# Nanobody changes at the tail terminator interface

The target is the tail terminator: MPRLNVMGELREILESALGGVPVRVDLPGERPGTVVVVRRCGGARQDALVDSPQVEVLMWAPTEAEAEGLAERVGDAMSRLPFTRGFCACEELEMRTDYDYVARSPRWYALYRLKTFQPKEG

The starting nanobody, numbered sequentially rather than by an antibody scheme: QVQLQESGGGLVQAGGSLRLSCTVSGRLLFSSAVGWFRQAAGKGREFVAAMRWKTGRTYHTDSVKGRFTISKDSAKNTMYLQMNSLKPEDTAVYYCAHSPFITEEMLEEDVVNWGQGTQVTVSS

The predicted pose of the binder on its target:
């Protein structure tokens, strides 16, 4: 039985919500000026149907104002996530500025704890 | 759990001013907005103004632009609605409201916490 691709689903949900901002599930070798990266950084599966992933969201933009606006839009999308099939809860653990000194780019960091439900196939 | 408590309502003459306060307690999300709705007798609740709690970005319905100003005192966890040039049609119960997100205006169906309401009456 295939597992729900939580990170792929989240990427698609965020990309749809953000309209034209690339959303990736891994760190790209060549990063666009405006991009969101989502990645699983922890969490434990409670049983065969329920998972509690911890998810990081990294948000780059060319200016601090654009990065803050992007963080607002990501926050909007994540707060609506529990109304989406397969996502039962979304707890915001962190949301803060996190300037990228290597890329010399404004960046925001968010950390979420999700609760997901794997549909039973039958 | 977010709790909202309004104050500052009352009776005022047309052309006058009034300031409403809403004290906010509890944990808010980064995306959270806090704002004001109003409900005139026999009518539905309508959006008036809101602000994102963490960033300060503001939103107003067209009918109150230029007359009403929303602001926050972060030290007191209190949002204000300054209402100037009041008209009899501004008479309503004003409600403080919280939504975990906002786009262009706060939608009543997205509100997850309401205050108890405070009456504003503008006499002609």
């Amino acid at each position: 039985m295939p597992r729900l691709n939580v990170m792929g689903e989240l990427r698609e949900i965020l990309e749809s919500a953000l309209g034209g901002v690339p959303v990736r599930v891994d760190l790209p070798g060549e990063r666009p000026g405006t991009v969101v990266v989502v990645r699983r950084c922890g969490g434990a599966r409670q049983d065969a149907l329920v998972d509690s992933p911890q998810v990081e969201v990294l948000m780059w933009a060319p200016t601090e104002a654009e990065a803050e606006g992007l963080a607002e839009r990501v926050g909007d999308a994540m707060s609506r996530l529990p109304f989406t099939r397969g996502f039962c809860a979304c707890e915001e653990l962190e949301m803060r500025t996190d300037y990228d000194y290597v890329a010399r780019s404004p960046r925001w960091y968010a950390l979420y704890r999700l609760k997901t439900f794997q549909p039973k196939e039958g | 759990q977010v709790q909202l408590q309004e104050s500052g309502g009352g009776l005022v003459q047309a052309g006058g001013s009034l300031r409403l306060s809403c004290t906010v307690s509890g944990r808010l999300l980064f995306s959270s907005a806090v704002g004001w709705f109003r409900q005139a007798a026999g009518k539905g609740r309508e959006f008036v103004a809101a602000m994102r709690w963490k960033t300060g970005r503001t939103y107003h319905t067209d009918s109150v632009k230029g007359r009403f100003t929303i602001s926050k005192d972060s030290a007191k966890n209190t949002m204000y609605l300054q209402m100037n040039s009041l008209k009899p049609e501004d008479t309503a119960v004003y409600y403080c409201a919280h939504s975990p997100f906002i786009t262009e205006e706060m939608l009543e169906e997205d509100v997850v916490n309401w205050g108890q309401g405070t009456q504003v009456t503008v006499s002609s």

Every structure and binding outcome here comes from computation, not from experiment.

## CDR3 and its neighbours along the target helix

Round 1 makes P100N, and the predicted grip on the target loosens sharply. In the parent, meaning the best design so far, binder P100 hydrogen bonds to target S79 through its backbone. Asparagine could offer the same carbonyl, yet the variant has no reliable bound pose, so that contact alone doesn't explain the loss.

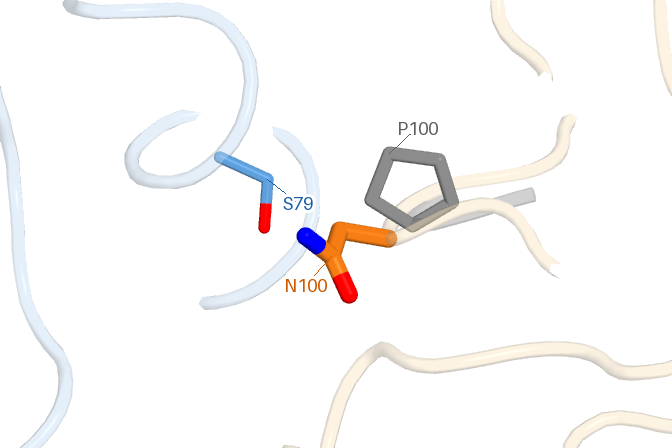
P100N beside target S79, with the old side chain gray, the new one orange and the target's residues blue. Here and below, any dashes link polar atoms that lie close in one sampled model; the description keeps to bonds found in a majority of the models.

Round 2 tries L107P, which our model suggests severely hinders recognition. Binder L107 has no lasting contact with the target, but the proline variant cannot be placed with confidence. The effect is probably indirect: proline restricts the backbone and may distort CDR3.

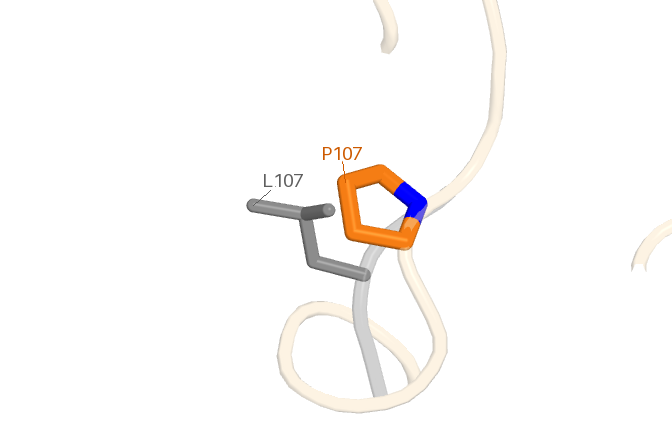
L107P, with no target residue near enough to draw.

Round 3 combines F101A+I102Y, and the variant is predicted to bind far worse. Binder F101 lies against target D76 and R80, while the backbone of I102 hydrogen bonds to that same aspartate. No convincing complex remains. Removing one ring could cost packing and adding another could crowd the loop, but the two effects can't be separated.

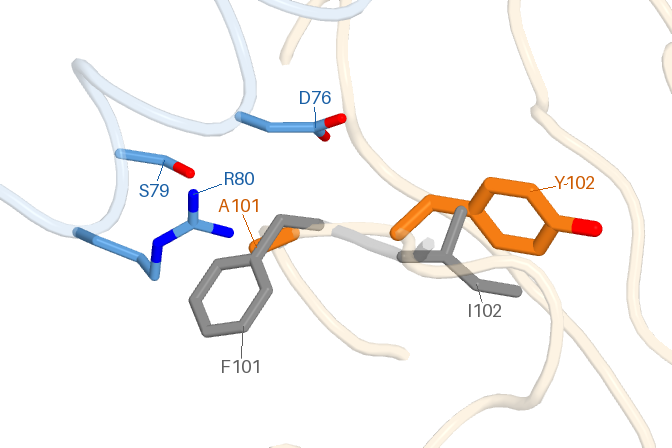
F101A+I102Y laid onto the parent's pose, with target D76, S79 and R80.

Round 4 is L29V+F30T, and the computed call is much weaker binding, with no dependable pose. In CDR1, L29 only grazes target S79 and E92. Binder F30 nestles against target A71, E72, M95 and W108, where helix meets strands, and its backbone bonds to target E92. A small, polar threonine would probably fill that largely hydrophobic patch poorly, though the valine may contribute.

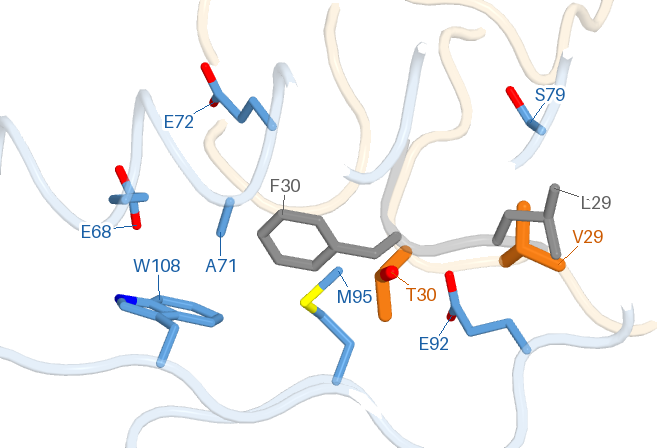
L29V+F30T overlaid on the parent's pose, near target A71, E72, S79, E92, M95 and W108.

Round 5 introduces I102P, and the modelled grip slackens greatly. The parent's I102 backbone bonds to target D76, whereas the variant has no trustworthy placement. Proline lacks the amide hydrogen that a backbone donates to a carboxylate, which is a plausible cause for this particular substitution.

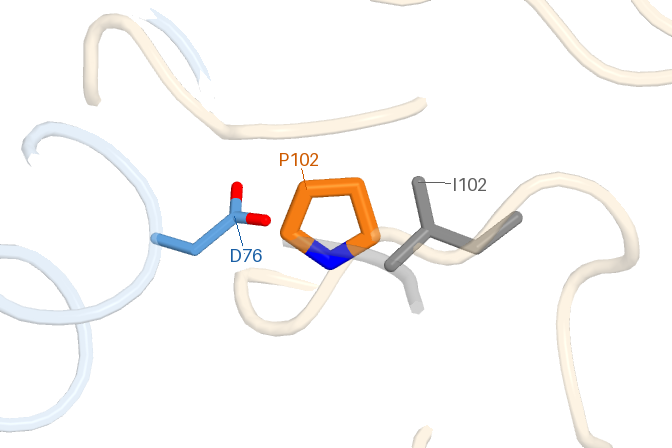
I102P next to target D76.

## CDR2, the acidic patch and the flanking loops

Round 6 tests R52N, and the model suggests it badly impairs recognition. Binder R52 rests on target E72 and forms salt bridges with both E72 and D76. Asparagine is short and neutral, so it presumably can neither span these acids nor offset their charge. The variant's position on the target becomes uncertain.

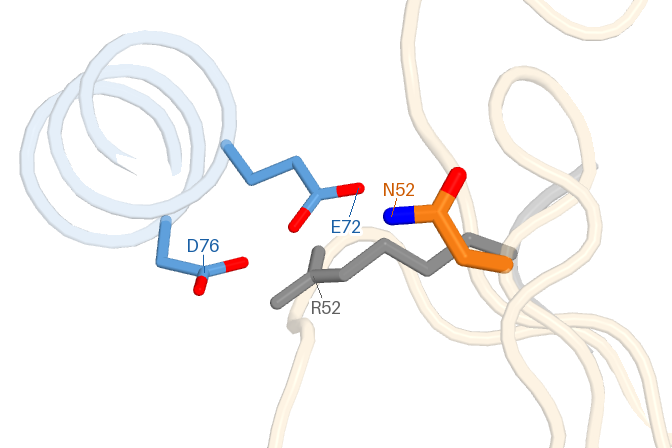
R52N superimposed on the parent's pose, with target E72 and D76.

Round 7 makes I102T, which is expected to bind far worse. Threonine retains the backbone group that bonds to target D76 in the parent, yet no clear pose emerges. The side chain seems to matter too, perhaps because a larger aliphatic group helps position the loop.

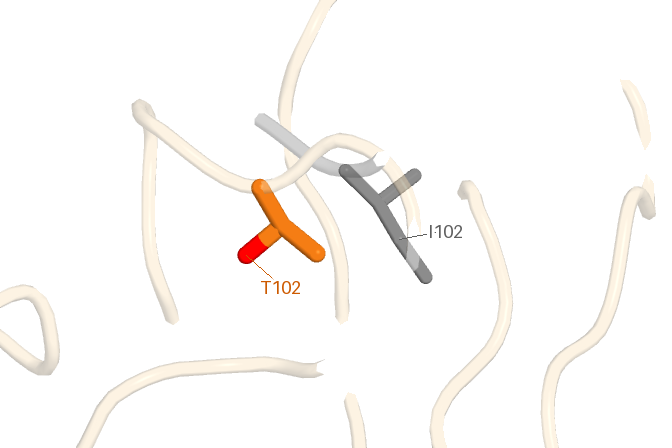
I102T, with no target residue within drawing distance.

Round 8 pairs F30V+F101G, and the prediction is a steep drop in binding. It removes both the ring beside target M95 and W108 and the ring over target D76 and R80, and the model no longer settles on a complex. Lost packing is a likely cause, although neither change can be blamed individually.

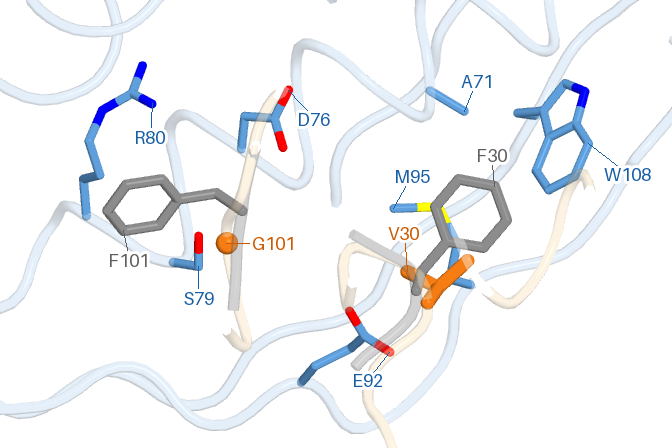
F30V+F101G laid onto the parent's pose, near target A71, D76, R80, M95 and W108.

Round 9 brings R27L, and the predicted hold on the target becomes much looser. Binder R27, in CDR1, hydrogen bonds to the backbone of target E92. Leucine's side chain can't do that, but without a reliable pose it is unclear whether the bond, the charge or the loop's shape is responsible.

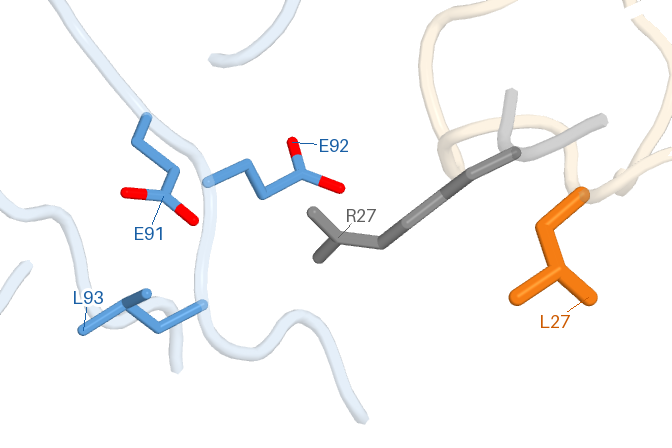
R27L alongside target E91, E92 and L93.

Round 10 tries P100T, which the model suggests strongly hinders recognition. As with asparagine, the pose containing the backbone bond to target S79 gives way to an uncertain one. Both replacements are short and polar, but the contacts don't show why they fare so poorly.

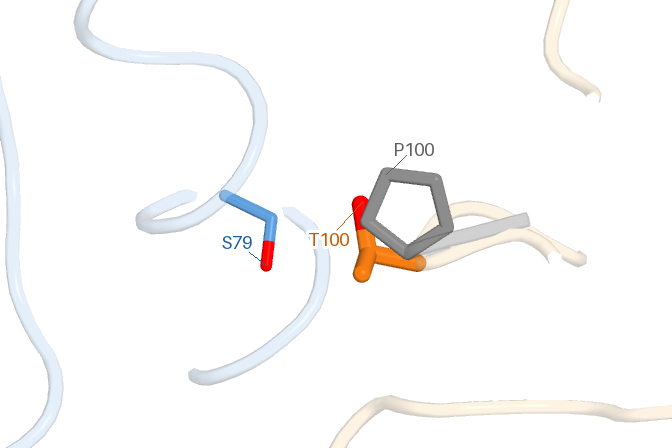
P100T beside target S79.

Round 11 is R52H, and the variant is computed to bind far worse, with no credible placement. Histidine is shorter than arginine and mostly uncharged at neutral pH, making it an unlikely salt bridge partner for target E72 and D76. Together with R52N, this suggests a need for reach and positive charge.

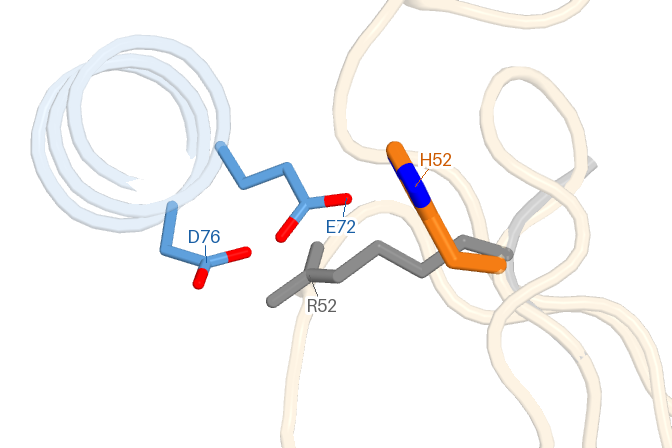
R52H overlaid on the parent's pose, with target E72 and D76.

## The CDR3 backbone and the edge at target E92

Round 12 makes I102L, and the computed call is improved binding. Binder L102 keeps the backbone hydrogen bond to target D76 and adds one to target R80, while binder S31 gains a bond to target S79. Leucine is as hydrophobic as isoleucine but branches farther from the backbone, which may let the loop sit more comfortably.

The gain comes even though binder R27 loses its bond to target E92 and binder R52 loses its salt bridge to target E72, so neither contact appears indispensable. The I102L variant replaces the starting design as the parent.

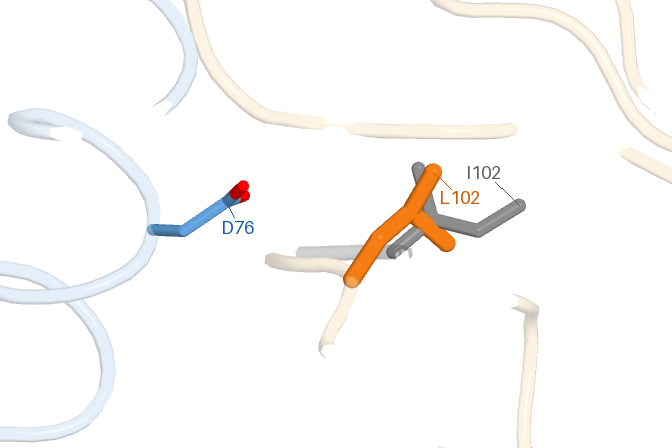
I102L next to target D76.

Round 13 adds L29I+V112L, and the predicted grip tightens. In the current parent, binder L29 leans against target E92, and I29 does likewise. Binder position 112, in CDR3, has no persistent target contact as either valine or leucine. The contacts therefore don't explain the gain, and neither change can take sole credit. Both carry forward.

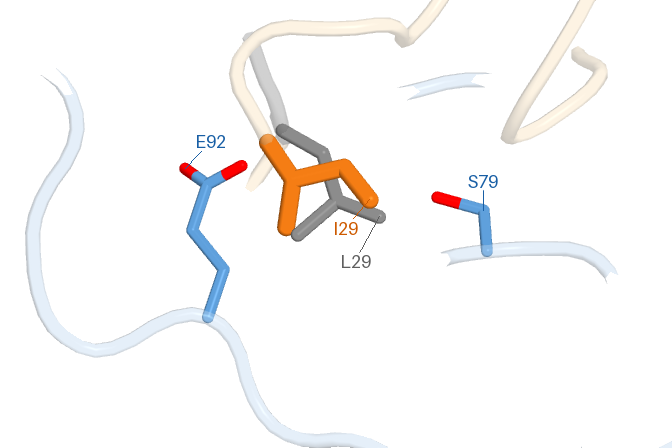
L29I with target S79 and E92.

Round 14 tests I29R+R52K, and our model suggests the pair hinders recognition. Binder R29 trades packing against target E92 for a hydrogen bond to the backbone of target C90. Binder K52 preserves the packing on target E72 and the salt bridge to D76, and binder T103 now touches that aspartate too.

Lysine's ability to keep these contacts fits the idea that position 52 needs a long cation. Either change could account for the decline, and the parent stays.

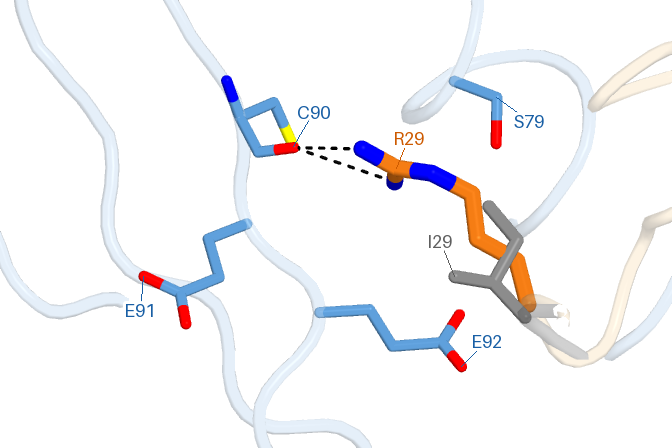
I29R near target S79, C90, E91 and E92.

Round 15 combines I29L+P100N, and this variant is expected to bind much worse. The parent's I29 touches target E92 and its P100 backbone bonds to target S79, but the variant yields no pose worth interpreting. P100N is the stronger suspect, since it was damaging alone in round 1, though restoring leucine may also cost something.

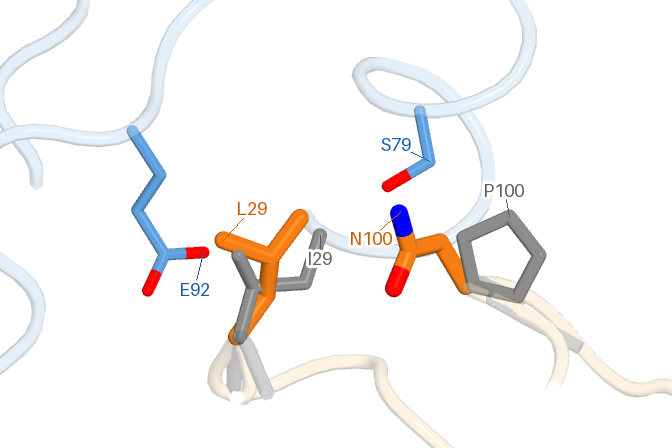
I29L+P100N with target S79 and E92.

Round 16 is I29Y+P100K, and predicted binding is about unchanged. Binder Y29 sits against target E92 as isoleucine does, while K100 only brushes target S79 where proline makes a backbone bond. A level result could mean two neutral changes or opposing effects. The parent is kept.

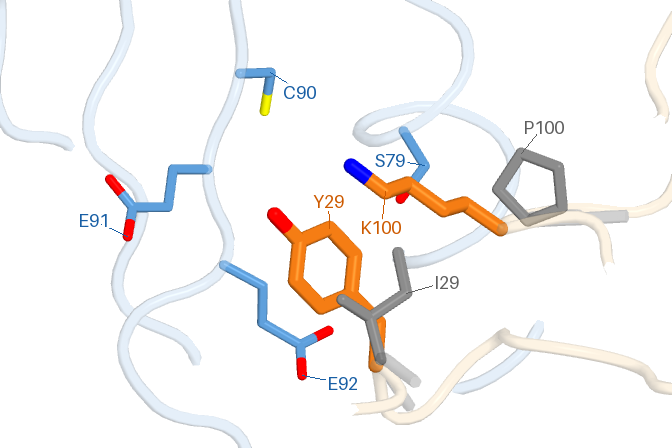
I29Y+P100K near target S79, C90, E91 and E92.

Round 17 makes P100K alone, and the modelled grip tightens. With I29 in place, binder K100 keeps the backbone bond to target S79, and binder R52 regains its salt bridge to target E72. This variant becomes the parent, and the comparison suggests that tyrosine cancels lysine's benefit in round 16.

Proline is evidently not required at position 100. Lysine's long, flexible chain may suit the loop better than asparagine or threonine, or its charge may complement the acidic surface, though it forms no salt bridge of its own. Those other residues were also tried in different parents.

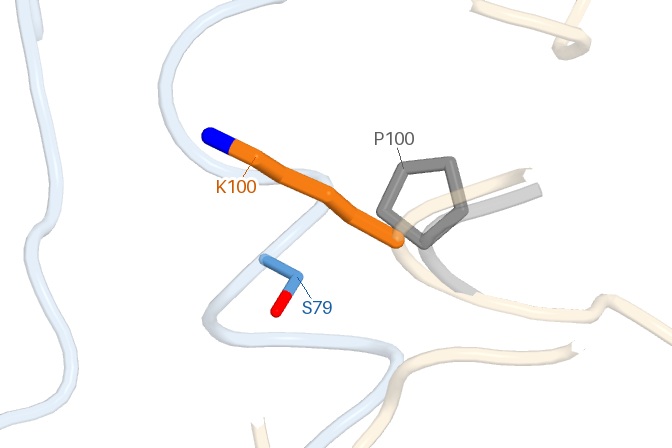
P100K beside target S79.

## CDR1 between helix and strands

Round 18 tries F30M, which the model suggests greatly hinders recognition. Binder M30 still touches target A71, E72, M95 and W108, keeps the backbone bond to E92, and even reaches target G75. The losses are elsewhere: binder S31 comes off target G75, and target D76 loses both its packing with F101 and its backbone bond from L102.

The rigid phenyl ring may seat the nanobody in a way that flexible methionine cannot. Keeping a residue's own contacts does not guarantee that the rest of the interface holds, and this change is dropped.

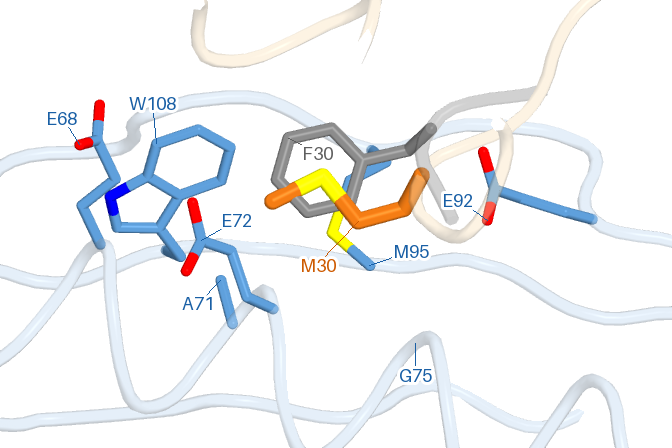
F30M among target E68, A71, E72, G75, E92, M95 and W108.

## What this target wants from a binder

The best design comes from round 17 and carries L29I+P100K+I102L+V112L. It is predicted to bind far better than the start, with a confidently modelled interface.

Its sequence is: QVQLQESGGGLVQAGGSLRLSCTVSGRLIFSSAVGWFRQAAGKGREFVAAMRWKTGRTYHTDSVKGRFTISKDSAKNTMYLQMNSLKPEDTAVYYCAHSKFLTEEMLEEDVLNWGQGTQVTVSS

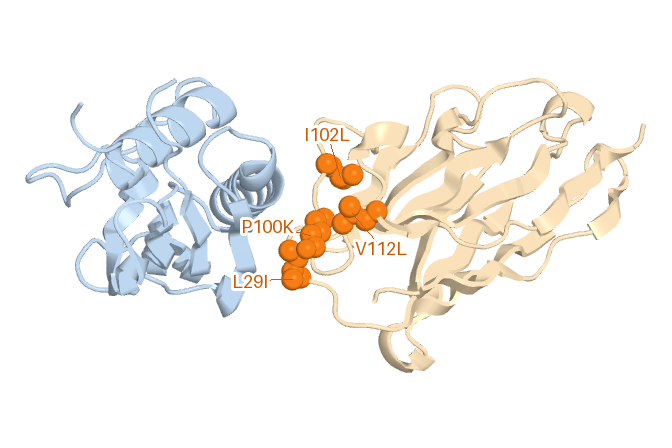
The whole final complex, with the target pale blue, the binder pale orange and the side chains that differ from the start as orange spheres.

The predictions favor an aromatic anchor in CDR1. Binder F30 covers target A71, E72, M95 and W108, and even methionine is a poor substitute. Beside it, the small S31 fits against target G75 and hydrogen bonds to S79. Binder I29 rests on target E92, where tyrosine appears less suitable.

In CDR2, they favor long, positive side chains facing the helix's acids. Binder R52 pairs with target E72 and D76, and binder R57 with target E68 and E72, while binder T55 lies against those two glutamates and hydrogen bonds to E72. Positions 31, 55 and 57 are never varied, so their roles rest on modelled contacts alone.

In CDR3, they favor K100 and L102, whose backbones bond to target S79 and D76 respectively. Between them, binder F101 spreads over target D76, S79, R80 and F83. A large ring looks well suited there, though it is only ever replaced alongside another change. Binder L112 is carried along without evidence of its own contribution.

The predictions argue against asparagine or histidine at binder position 52, asparagine or threonine at 100, proline or threonine at 102, proline at 107, and combinations that shrink F30 or F101. R27L is also costly in the starting design. Side chains deserve care even where only the backbone meets the target: at positions 100 and 102, they make the difference between a predicted gain and a large loss.